# A Nanobody Against the Helices of TusE

The target is the sulfurtransferase TusE from Nitrospirota, and the binder is a nanobody. Residues are numbered straight along each chain as shown, not by an antibody scheme.

Target sequence: MICFEGRFIPLDENGHLVNAGDWSEDLAIHLAELDGLTLDHRHWLVIRFIRDYHGIYDSVPMPKILVKGLNKAAGEERYNIRFLYGLFPGHPMRRSCRYAGVPQPAGCT

Starting nanobody: QVQLVESGGGLVQPGRSLRLSCAASGYNISRLSMAWYRQAPGKQRELVASIFYGGLASYADSVKGRFTISRDNGKNTVYLQMNSLKPEDTAVYYCNVGALGYWGQGTQVTVSS

Computed backbone of the complex, before any changes:
Amino acid sequence: MICFEGRFIPLDENGHLVNAGDWSEDLAIHLAELDGLTLDHRHWLVIRFIRDYHGIYDSVPMPKILVKGLNKAAGEERYNIRFLYGLFPGHPMRRSCRYAGVPQPAGCT
Amino acid sequence: QVQLVESGGGLVQPGRSLRLSCAASGYNISRLSMAWYRQAPGKQRELVASIFYGGLASYADSVKGRFTISRDNGKNTVYLQMNSLKPEDTAVYYCNVGALGYWGQGTQVTVSS
Repeated sequence: MICFEGRFIPLDENGHLVNAGDWSEDLAIHLAELDGLTLDHRHWLVIRFIRDYHGIYDSVPMPKILVKGLNKAAGEERYNIRFLYGLFPGHPMRRSCRYAGVPQPAGCT
Repeated sequence: QVQLVESGGGLVQPGRSLRLSCAASGYNISRLSMAWYRQAPGKQRELVASIFYGGLASYADSVKGRFTISRDNGKNTVYLQMNSLKPEDTAVYYCNVGALGYWGQGTQVTVSS
């Protein structure tokens, strides 16, 4: 649970949003700032993909699917797993899903 | 079938404005993010602007303050207002809807004196 804009926002034990309706772009920025991360244009590229993927498939993309999707949008092989680690240090899928306001990635630690 | 039709491109002088439109059909885009990409000759395709269904927009640094992305969910359409155009904005502009992988045919924007 965190306090945001005068409200308590429930989070699960892994820091992921419990209620999808609580998500906002400002909440994503706040969560990232608590982790010492400033979201820029590149982070929003990843967050956008994850949210759209989840909205379509009701699941979280595996890292290979995410990278493949980003490269398809770019029209060339521009991104790799290292790109994700550079944007979201430590646990790129766990972190990016947390800021995207989607559930903890299945099979990911 | 999802179809995206870009329009509004053309030849303009530096400092002028254009407004691009991307009309979607075959799917309701109201709950998906939308984006504009561009590709100049010999360059990689680059993300220019995106907008979430909640209204948050993000921009590449090269266009911040000059370009504005917006959407009209009632018309199933996304727009790109391009102000203070520069020769380096010359490119084919494509719209894209979410993770569905659908792209339009593109609309040419040429900024030249």

Every structure and every verdict on binding given here is a prediction model's view of the interface, not a laboratory finding.

## The first loop, Arg48 and Arg51

Round 1 put aspartate in place of Ala35 and phenylalanine in place of Tyr53. Ala35, in the nanobody's first loop (CDR1), only grazed the target's Arg48. Tyr53, in the second loop (CDR2), hydrogen-bonded to the target's Arg51 and packed against it. If the starting design is edited by this pair, it is predicted to bind the target less strongly, so the start remained the current lead. The modelled pose was too uncertain for any new contact to be read. Aspartate's charge may sit poorly where a small, nonpolar alanine had been, but the two mutations were never separated.

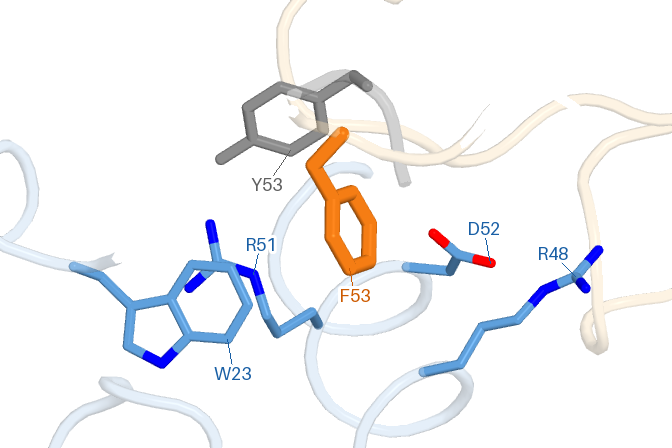
Phenylalanine in place of the binder's Tyr53, with the old side chain in gray, the new one in orange, and the target's Trp23, Arg48, Arg51 and Asp52 in blue. In every panel, a dashed line is a polar contact in that particular model; the text follows the consensus of the predictions, so the two can differ.

Round 2 put threonine in place of Ser33. This CDR1 serine packed on the target's Arg48 and hydrogen-bonded to both Arg48 and Asp52, with a further hydrogen bond from its backbone to Asp52. What the threonine variant does to predicted binding, relative to the current lead, is reduce it, and the start was kept. The model gave no dependable placement for the new residue. Threonine keeps serine's hydroxyl and adds only a methyl group, so the contacts offer no clear explanation.

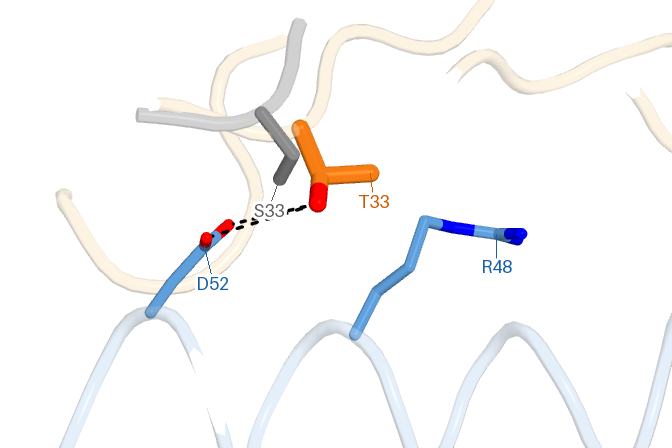
Threonine in place of the binder's Ser33, shown with the target's Arg48 and Asp52.

## The second loop, His41 and Trp44

Round 3 put aspartate in place of Ser58. This serine, near the end of CDR2, packed on the target's Trp44. Once the aspartate variant is adopted, the binder is predicted to bind the target about as before, and the start stayed the current lead. Asp58 still packed on Trp44 and gained a hydrogen bond to the target's His41. Elsewhere, the binder's Leu47 lost its packing on Leu45, Tyr59 its backbone hydrogen bond to His41, and Ala99 its packing on Asp52. The new polar contact was probably offset by these losses.

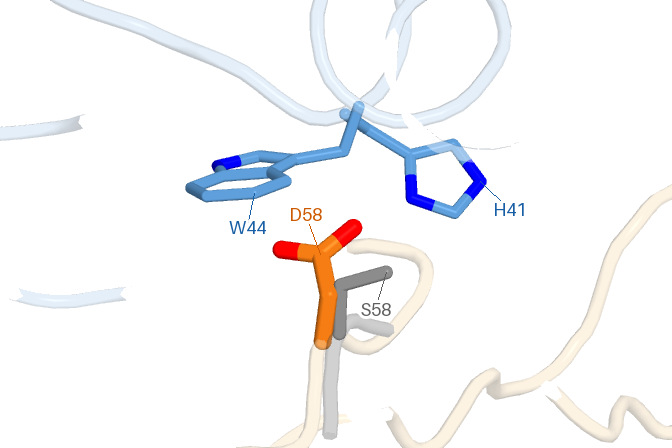
Aspartate in place of the binder's Ser58, shown with the target's His41 and Trp44.

Round 4 again put aspartate in place of Ser58, now together with serine in place of Met34. Met34, in CDR1, had no steady contact with the target, while Ser58 packed on Trp44. The double variant behaved as an improved binder in the prediction and became the current lead. Asp58 hydrogen-bonded to His41 and packed on both His41 and Trp44; Ser34 merely skimmed Arg48. The binder's Leu32 also gained packing on Asp52, although Gln44 lost a hydrogen bond to Arg78 and Phe52 its packing on Trp23. Since aspartate alone had left predicted binding level, the smaller, polar Ser34 may matter, but it was not tested by itself.

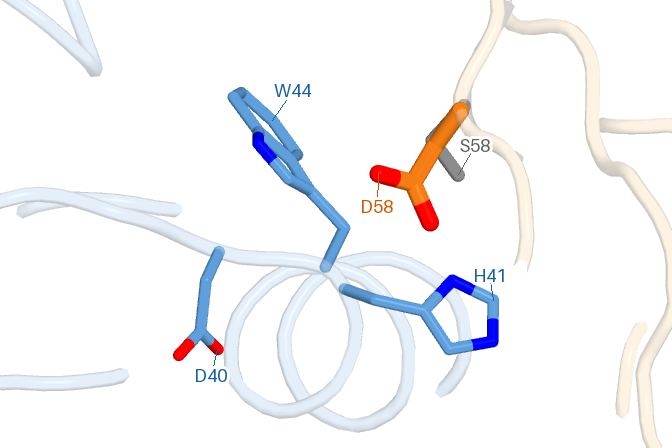
Aspartate in place of the binder's Ser58, from the round that also changed Met34, shown with the target's Asp40, His41 and Trp44.

Round 5 put tyrosine in place of Leu56. This CDR2 leucine packed on the target's Glu25 and Trp44. For this mutation, the model expects binding to rise, and the variant became the current lead. Tyr56 kept both neighbours and added the target's Ile29. In CDR3, the third loop, Asn96 gained a backbone hydrogen bond to Arg48 and Leu100 packed on Asp52, while Gly54 in CDR2 lost its backbone hydrogen bond to Glu25. The likely reason is that an aromatic ring suits the neighbourhood of Trp44 better than leucine's shorter chain.

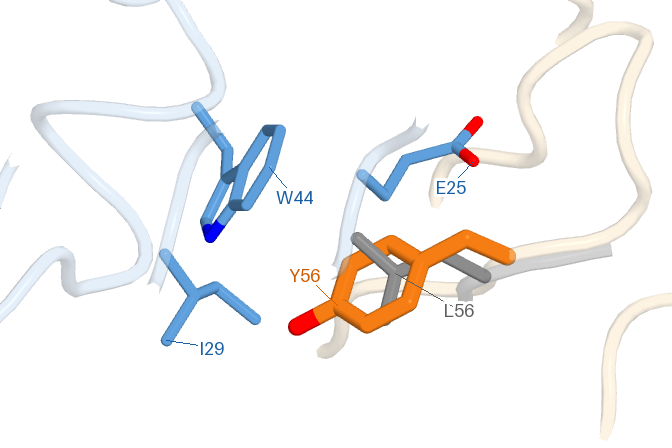
Tyrosine in place of the binder's Leu56, shown with the target's Glu25, Ile29 and Trp44.

## The Arg48 and Asp52 patch

Round 6 put aspartate in place of Ser33 and isoleucine in place of Ser34. Ser33 held its hydrogen bonds to the target's Arg48 and Asp52, and Ser34 lay lightly against Arg48. If the current lead is edited this way, it is predicted to bind the target far less strongly, and it was not replaced. Neither new side chain settled into a trustworthy position. A negative charge at position 33 may repel Asp52, even with Arg48 close by, but the isoleucine could share the blame.

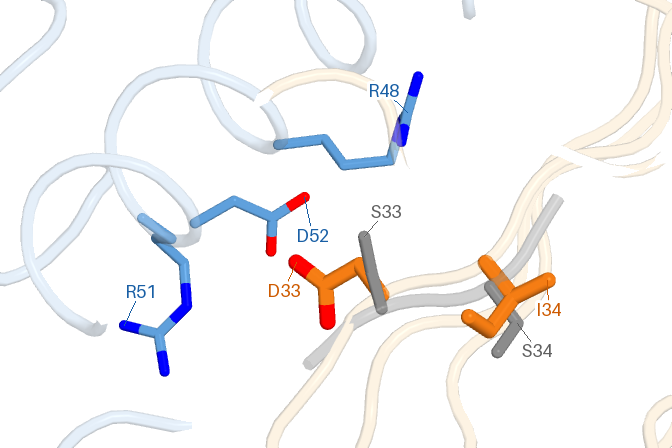
Aspartate in place of the binder's Ser33 and isoleucine in place of Ser34, shown with the target's Arg48, Arg51 and Asp52.

Round 7 put arginine in place of Leu32 and lysine in place of Gly98. Leu32, in CDR1, packed on the target's Asp52 and Ile56; Gly98, in CDR3, made only slight contact with Arg48 and Asp52. What this pair does to predicted binding, relative to the current lead, is reduce it greatly, and the lead stood. The model could not say with any assurance where the new residues would go. Two added positive charges near Arg48 are a plausible cause, though the effects of the two mutations cannot be divided.

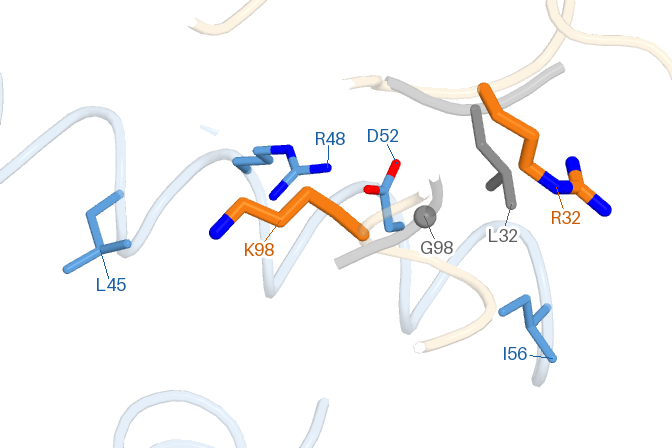
Lysine in place of the binder's Gly98 and arginine in place of Leu32, laid onto the earlier design's pose beside the target's Leu45, Arg48, Asp52 and Ile56.

Round 8 put arginine in place of Ala99. This small CDR3 residue packed on the target's Arg48, Phe49 and Asp52, and its backbone hydrogen-bonded to Asp52. Once the arginine variant is adopted, the binder is predicted to bind the target much more loosely, so the current lead was unchanged. No reliable contacts could be assigned to Arg99. A long side chain probably has too little room where alanine fitted closely.

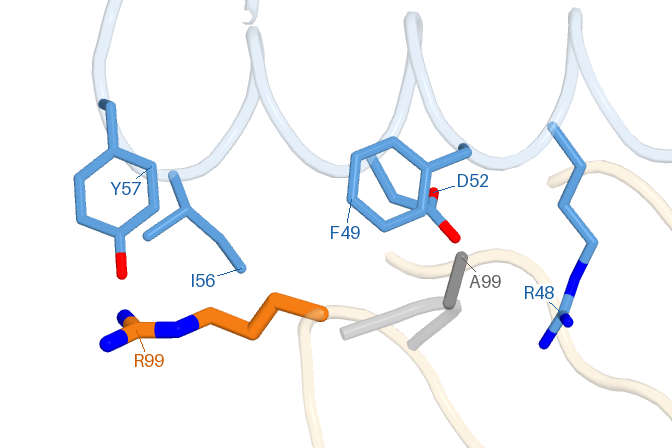
Arginine in place of the binder's Ala99, laid onto the earlier design's pose beside the target's Arg48, Phe49, Asp52, Ile56 and Tyr57.

## His41 and Asp52 revisited

Round 9 put methionine in place of Asp58. The aspartate hydrogen-bonded to the target's His41 and packed on His41 and Trp44. The methionine variant behaved as a compromised binder in the prediction, and Asp58 was retained. Met58 still packed on Trp44 but had lost His41. Nearby, the binder's Leu47 lost both its packing on His41 and its backbone hydrogen bond there, and Tyr37 no longer packed on Ala73. Methionine's uncharged, nonpolar side chain probably cannot replace aspartate's polar contact with histidine.

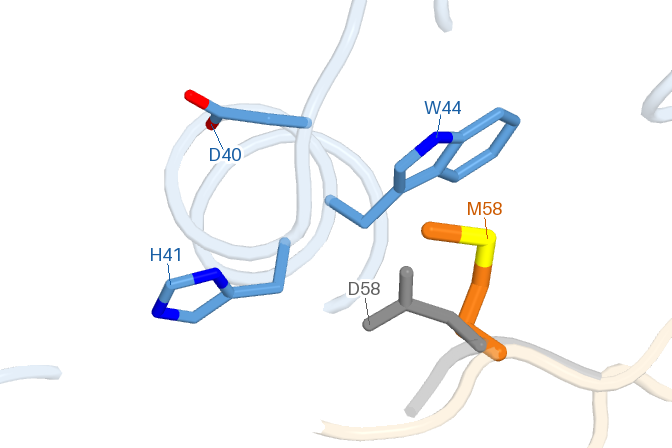
Methionine in place of the binder's Asp58, shown with the target's Asp40, His41 and Trp44.

Round 10 put threonine in place of Ser33, the mutation of round 2, now in a lead that also carried Ser34, Tyr56 and Asp58. Ser33 was making the same contacts with Arg48 and Asp52 as in the starting design. For this mutation, the model now expects binding to rise, and the variant became the current lead. Thr33 hydrogen-bonded to Arg48 and Asp52 through both side chain and backbone, and packed on both. The binder's Tyr53 also gained packing on Trp23 and a hydrogen bond to Asp52. Threonine keeps the hydroxyl and offers slightly more surface for packing; the reversal since round 2 suggests that its value depends on the surrounding residues.

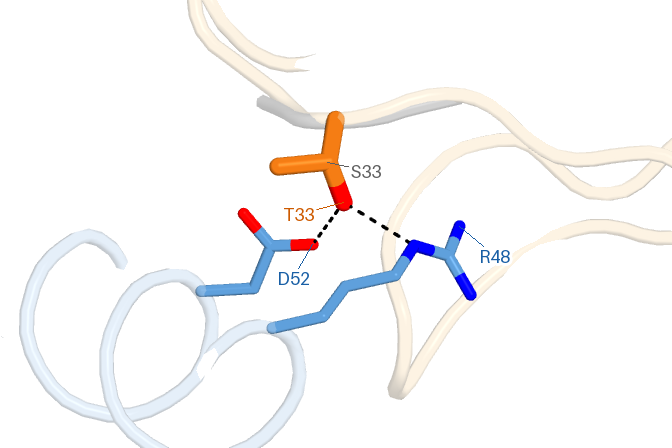
Threonine in place of the binder's Ser33 in the later lead, shown with the target's Arg48 and Asp52.

## The third loop and its neighbours

Round 11 put tryptophan in place of Tyr56 and arginine in place of Ala99. Tyr56 packed on the target's Glu25, Ile29 and Trp44; Ala99 packed on Arg48, Phe49 and Asp52, with its backbone hydrogen bond to Asp52. If the current lead is edited by this pair, it is predicted to bind the target far less strongly, and it kept its place. The computed pose was too unsure to give new contacts. Arginine at position 99 had already brought a large predicted loss by itself, so its bulk may account for this one, leaving the tryptophan unjudged.

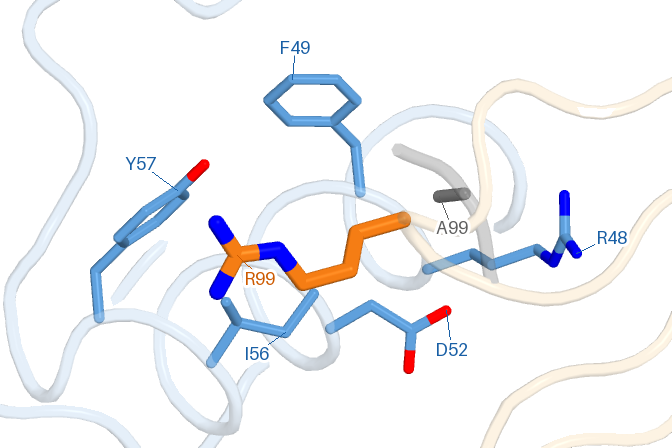
Arginine in place of the binder's Ala99, from the round that also changed Tyr56, laid onto the earlier design's pose beside the target's Arg48, Phe49, Asp52, Ile56 and Tyr57.

Round 12 put valine in place of Ser34 and tryptophan in place of Tyr53. Ser34 rested lightly on the target's Arg48, while Tyr53 packed on Trp23 and Arg51 and hydrogen-bonded to Asp52. What this pair does to predicted binding, relative to the current lead, is reduce it severely, and neither mutation was carried forward. The model left both residues without a firm position. Each is bulkier than the one it replaced, which may have crowded the interface, but their shares are unknown.

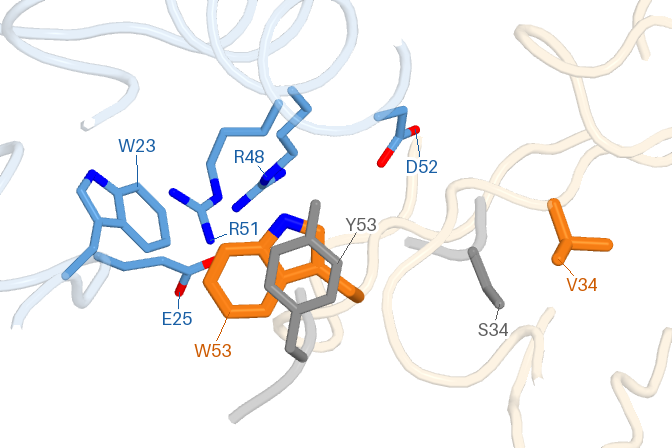
Tryptophan in place of the binder's Tyr53 and valine in place of Ser34, shown with the target's Trp23, Glu25, Arg48, Arg51 and Asp52.

Round 13 put phenylalanine in place of Tyr53 and leucine in place of Ala99. Tyr53 still touched Trp23, Arg51 and Asp52, and Ala99 still packed on Arg48, Phe49 and Asp52. Once this double variant is adopted, the binder is predicted to bind the target much more loosely, so the current lead remained. Again, no new contact could be trusted. Leucine is larger than alanine, and lack of space at position 99 is a reasonable suspicion, though not an isolated cause.

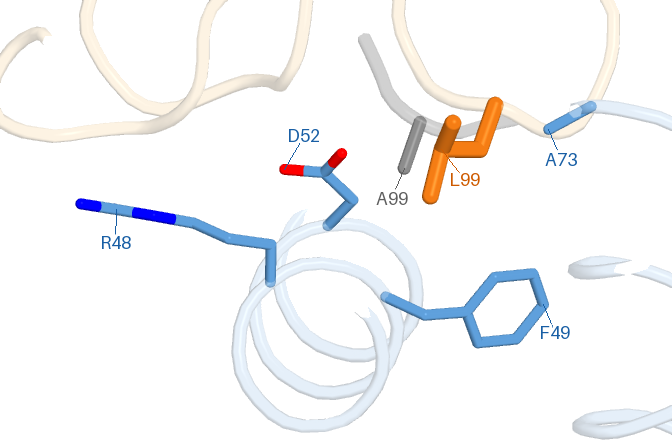
Leucine in place of the binder's Ala99, from the round that also changed Tyr53, shown with the target's Arg48, Phe49, Asp52 and Ala73.

Round 14 put histidine in place of Phe52 and tryptophan in place of Ala99. Phe52, in CDR2, packed on the target's Trp23, Glu25, Trp44 and Arg48; Ala99 had its usual contacts with Arg48, Phe49 and Asp52. The double variant behaved as a badly compromised binder in the prediction, and the lead was kept. The modelled interface was too poorly defined to interpret residue by residue. Tryptophan's bulk at position 99 and the loss of a nonpolar ring at position 52 could each contribute.

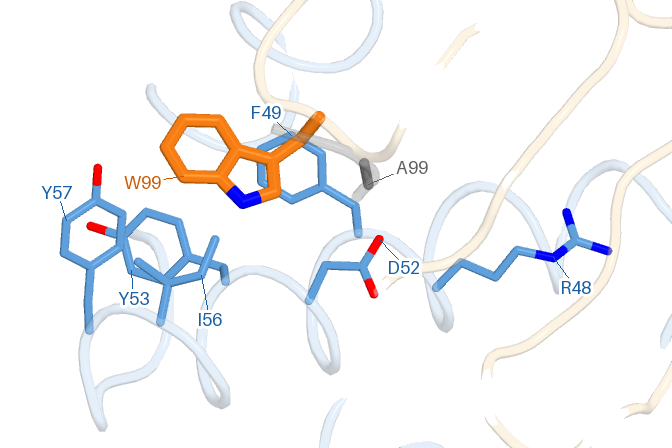
Tryptophan in place of the binder's Ala99, from the round that also changed Phe52, shown with the target's Arg48, Phe49, Asp52, Tyr53, Ile56 and Tyr57.

## The outer second loop

Round 15 put leucine in place of Tyr53. The tyrosine packed on the target's Trp23 and Arg51 and hydrogen-bonded to Asp52. For this mutation, the model expects binding to rise, and the variant became the current lead. Leu53 gave up all those contacts and only brushed Glu25. The one gain elsewhere was a hydrogen bond from the side chain of the binder's Arg45 to the backbone of the target's Ala73. The contacts do not really explain the improvement.

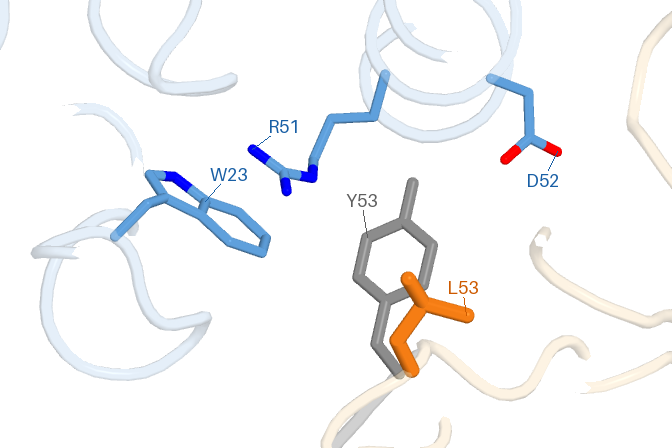
Leucine in place of the binder's Tyr53, shown with the target's Trp23, Arg51 and Asp52.

Round 16 put valine in place of the binder's Ile29 and tryptophan in place of Tyr56. The binder's Ile29, in CDR1, had no steady contact with the target; Tyr56 packed on the target's Glu25, Ile29 and Trp44. If the current lead is edited by this pair, it is predicted to bind the target more strongly, and the variant took over as the current lead. Val29 still made no steady contact. Trp56 packed on Glu25 and Trp44 but no longer on the target's Ile29. Tryptophan's large aromatic surface may suit Trp44, but the contact list is no longer than before, and the credit must be shared.

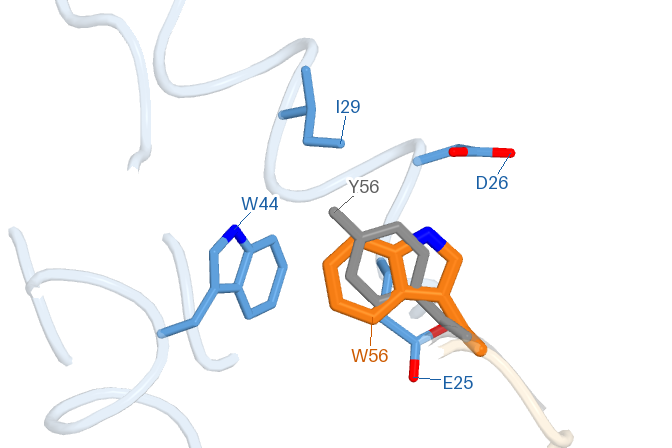
Tryptophan in place of the binder's Tyr56, from the round that also changed the binder's Ile29, shown with the target's Glu25, Asp26, Ile29 and Trp44.

## Tyr59, Ala99, Thr33 and Phe52

Round 17 put leucine in place of Tyr59 and glycine in place of Ala99. Tyr59, in CDR2, made a backbone hydrogen bond to the target's His41; Ala99 packed on Arg48, Phe49 and Asp52 and held its backbone bond to Asp52. What this pair does to predicted binding, relative to the current lead, is reduce it, and the lead stayed. Leu59 had only faint contact with His41. Gly99 kept the backbone hydrogen bond but lost the packing, and Leu100 lost its packing on Asp52, while Phe52 regained Trp23. Glycine has no side chain to fill the space that alanine occupied, a likely but unisolated factor.

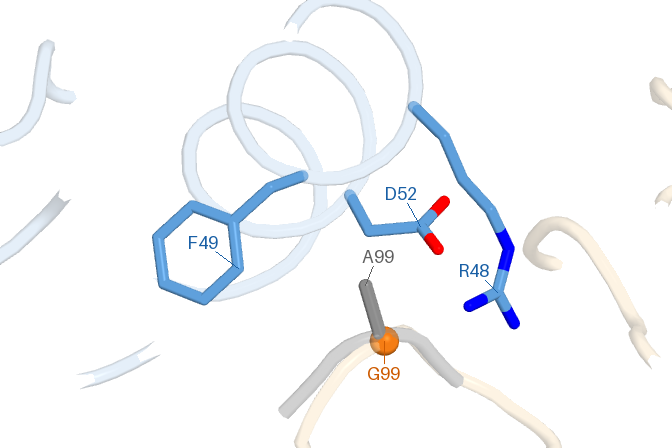
Glycine in place of the binder's Ala99, from the round that also changed Tyr59, shown with the target's Arg48, Phe49 and Asp52.

Round 18 put asparagine in place of Thr33. The threonine hydrogen-bonded to and packed on the target's Arg48 and Asp52, with a backbone hydrogen bond to Asp52. Once the asparagine variant is adopted, the binder is predicted to bind the target much more loosely, and Thr33 was retained. Asn33 kept its packing and its bonds to Asp52 but lost the hydrogen bond to Arg48. Arg45 lost its bond to Ala73, Ala99 its packing on Arg48, and Leu100 its packing on Asp52; Gln44 gained a bond to Arg78, and Leu100 packing on Tyr57. Asparagine is larger than threonine and lacks its hydroxyl, yet these modest shifts only partly explain so large a predicted drop.

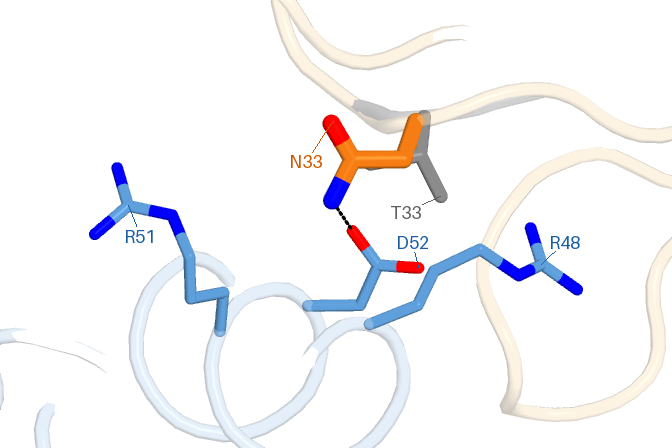
Asparagine in place of the binder's Thr33, shown with the target's Arg48, Arg51 and Asp52.

Round 19 put valine in place of Phe52. The phenylalanine packed on the target's Glu25, Trp44 and Arg48. The valine variant behaved as a severely compromised binder in the prediction, and Phe52 was kept. Its new surroundings could not be read with any certainty. Valine is smaller and has no aromatic ring, so it probably cannot cover the same surface.

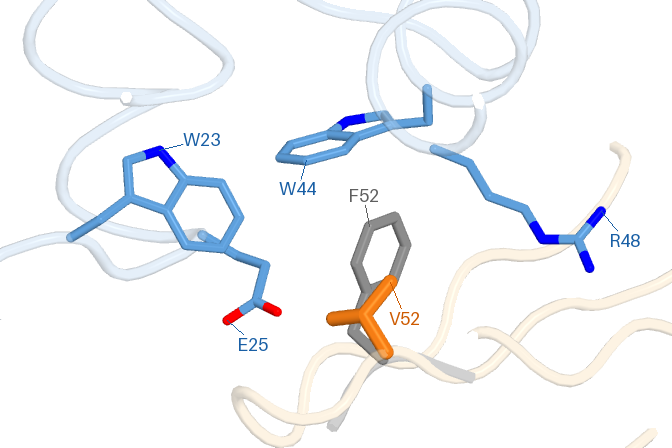
Valine in place of the binder's Phe52, laid onto the earlier design's pose beside the target's Trp23, Glu25, Trp44 and Arg48.

## The final interface

The best design overall was the lead from round 16, carrying Val29, Thr33, Ser34, Leu53, Trp56 and Asp58. It is predicted to bind far more strongly than the starting nanobody.

Final nanobody: QVQLVESGGGLVQPGRSLRLSCAASGYNVSRLTSAWYRQAPGKQRELVASIFLGGWADYADSVKGRFTISRDNGKNTVYLQMNSLKPEDTAVYYCNVGALGYWGQGTQVTVSS

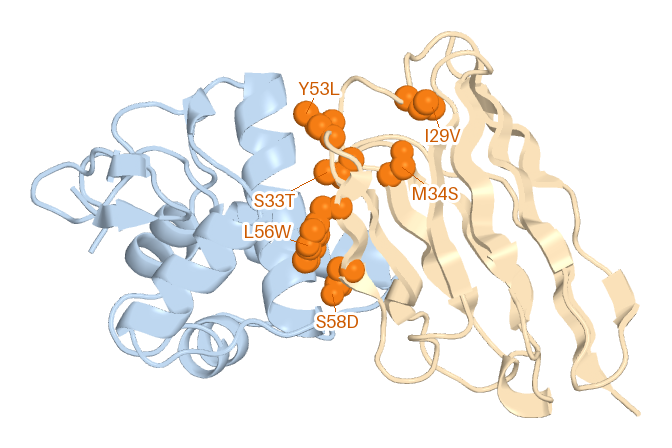
The whole final complex, with the target in pale blue, the binder in pale orange, and the side chains that differ from the start as orange spheres.

## What this target wants from a binder

The predictions favor a binder that meets Arg48 and Asp52 with small, close-fitting residues and covers Trp44 with aromatic ones. At position 33 they favor a compact side chain with a hydroxyl. Threonine came out ahead of serine only in the later lead, and asparagine alone was strongly disfavored, as was aspartate alongside another mutation. At position 99 they favor alanine. Arginine alone was heavily penalized, and leucine, tryptophan and glycine all appeared in weaker predicted binders, though always with a second mutation.

Around Trp44, position 52 calls for phenylalanine; valine alone brought a large predicted loss. Position 56 favors an aromatic residue. Tyrosine was an isolated gain over leucine, whereas tryptophan's further gain came together with Val29. At position 58, aspartate reaches His41. It was neutral alone in the starting design, but replacing it with methionine later weakened predicted binding.

Other lessons are less certain. Leucine was favored over tyrosine at position 53 for reasons the contacts do not show, so a visible bond to Arg51 or Asp52 is no guarantee of value there. Serine at position 34 arrived with a predicted gain but was never isolated. The things to avoid are bulk at position 99, loss of the ring at position 52 and, more tentatively, added positive charge at positions 32 and 98, beside Arg48.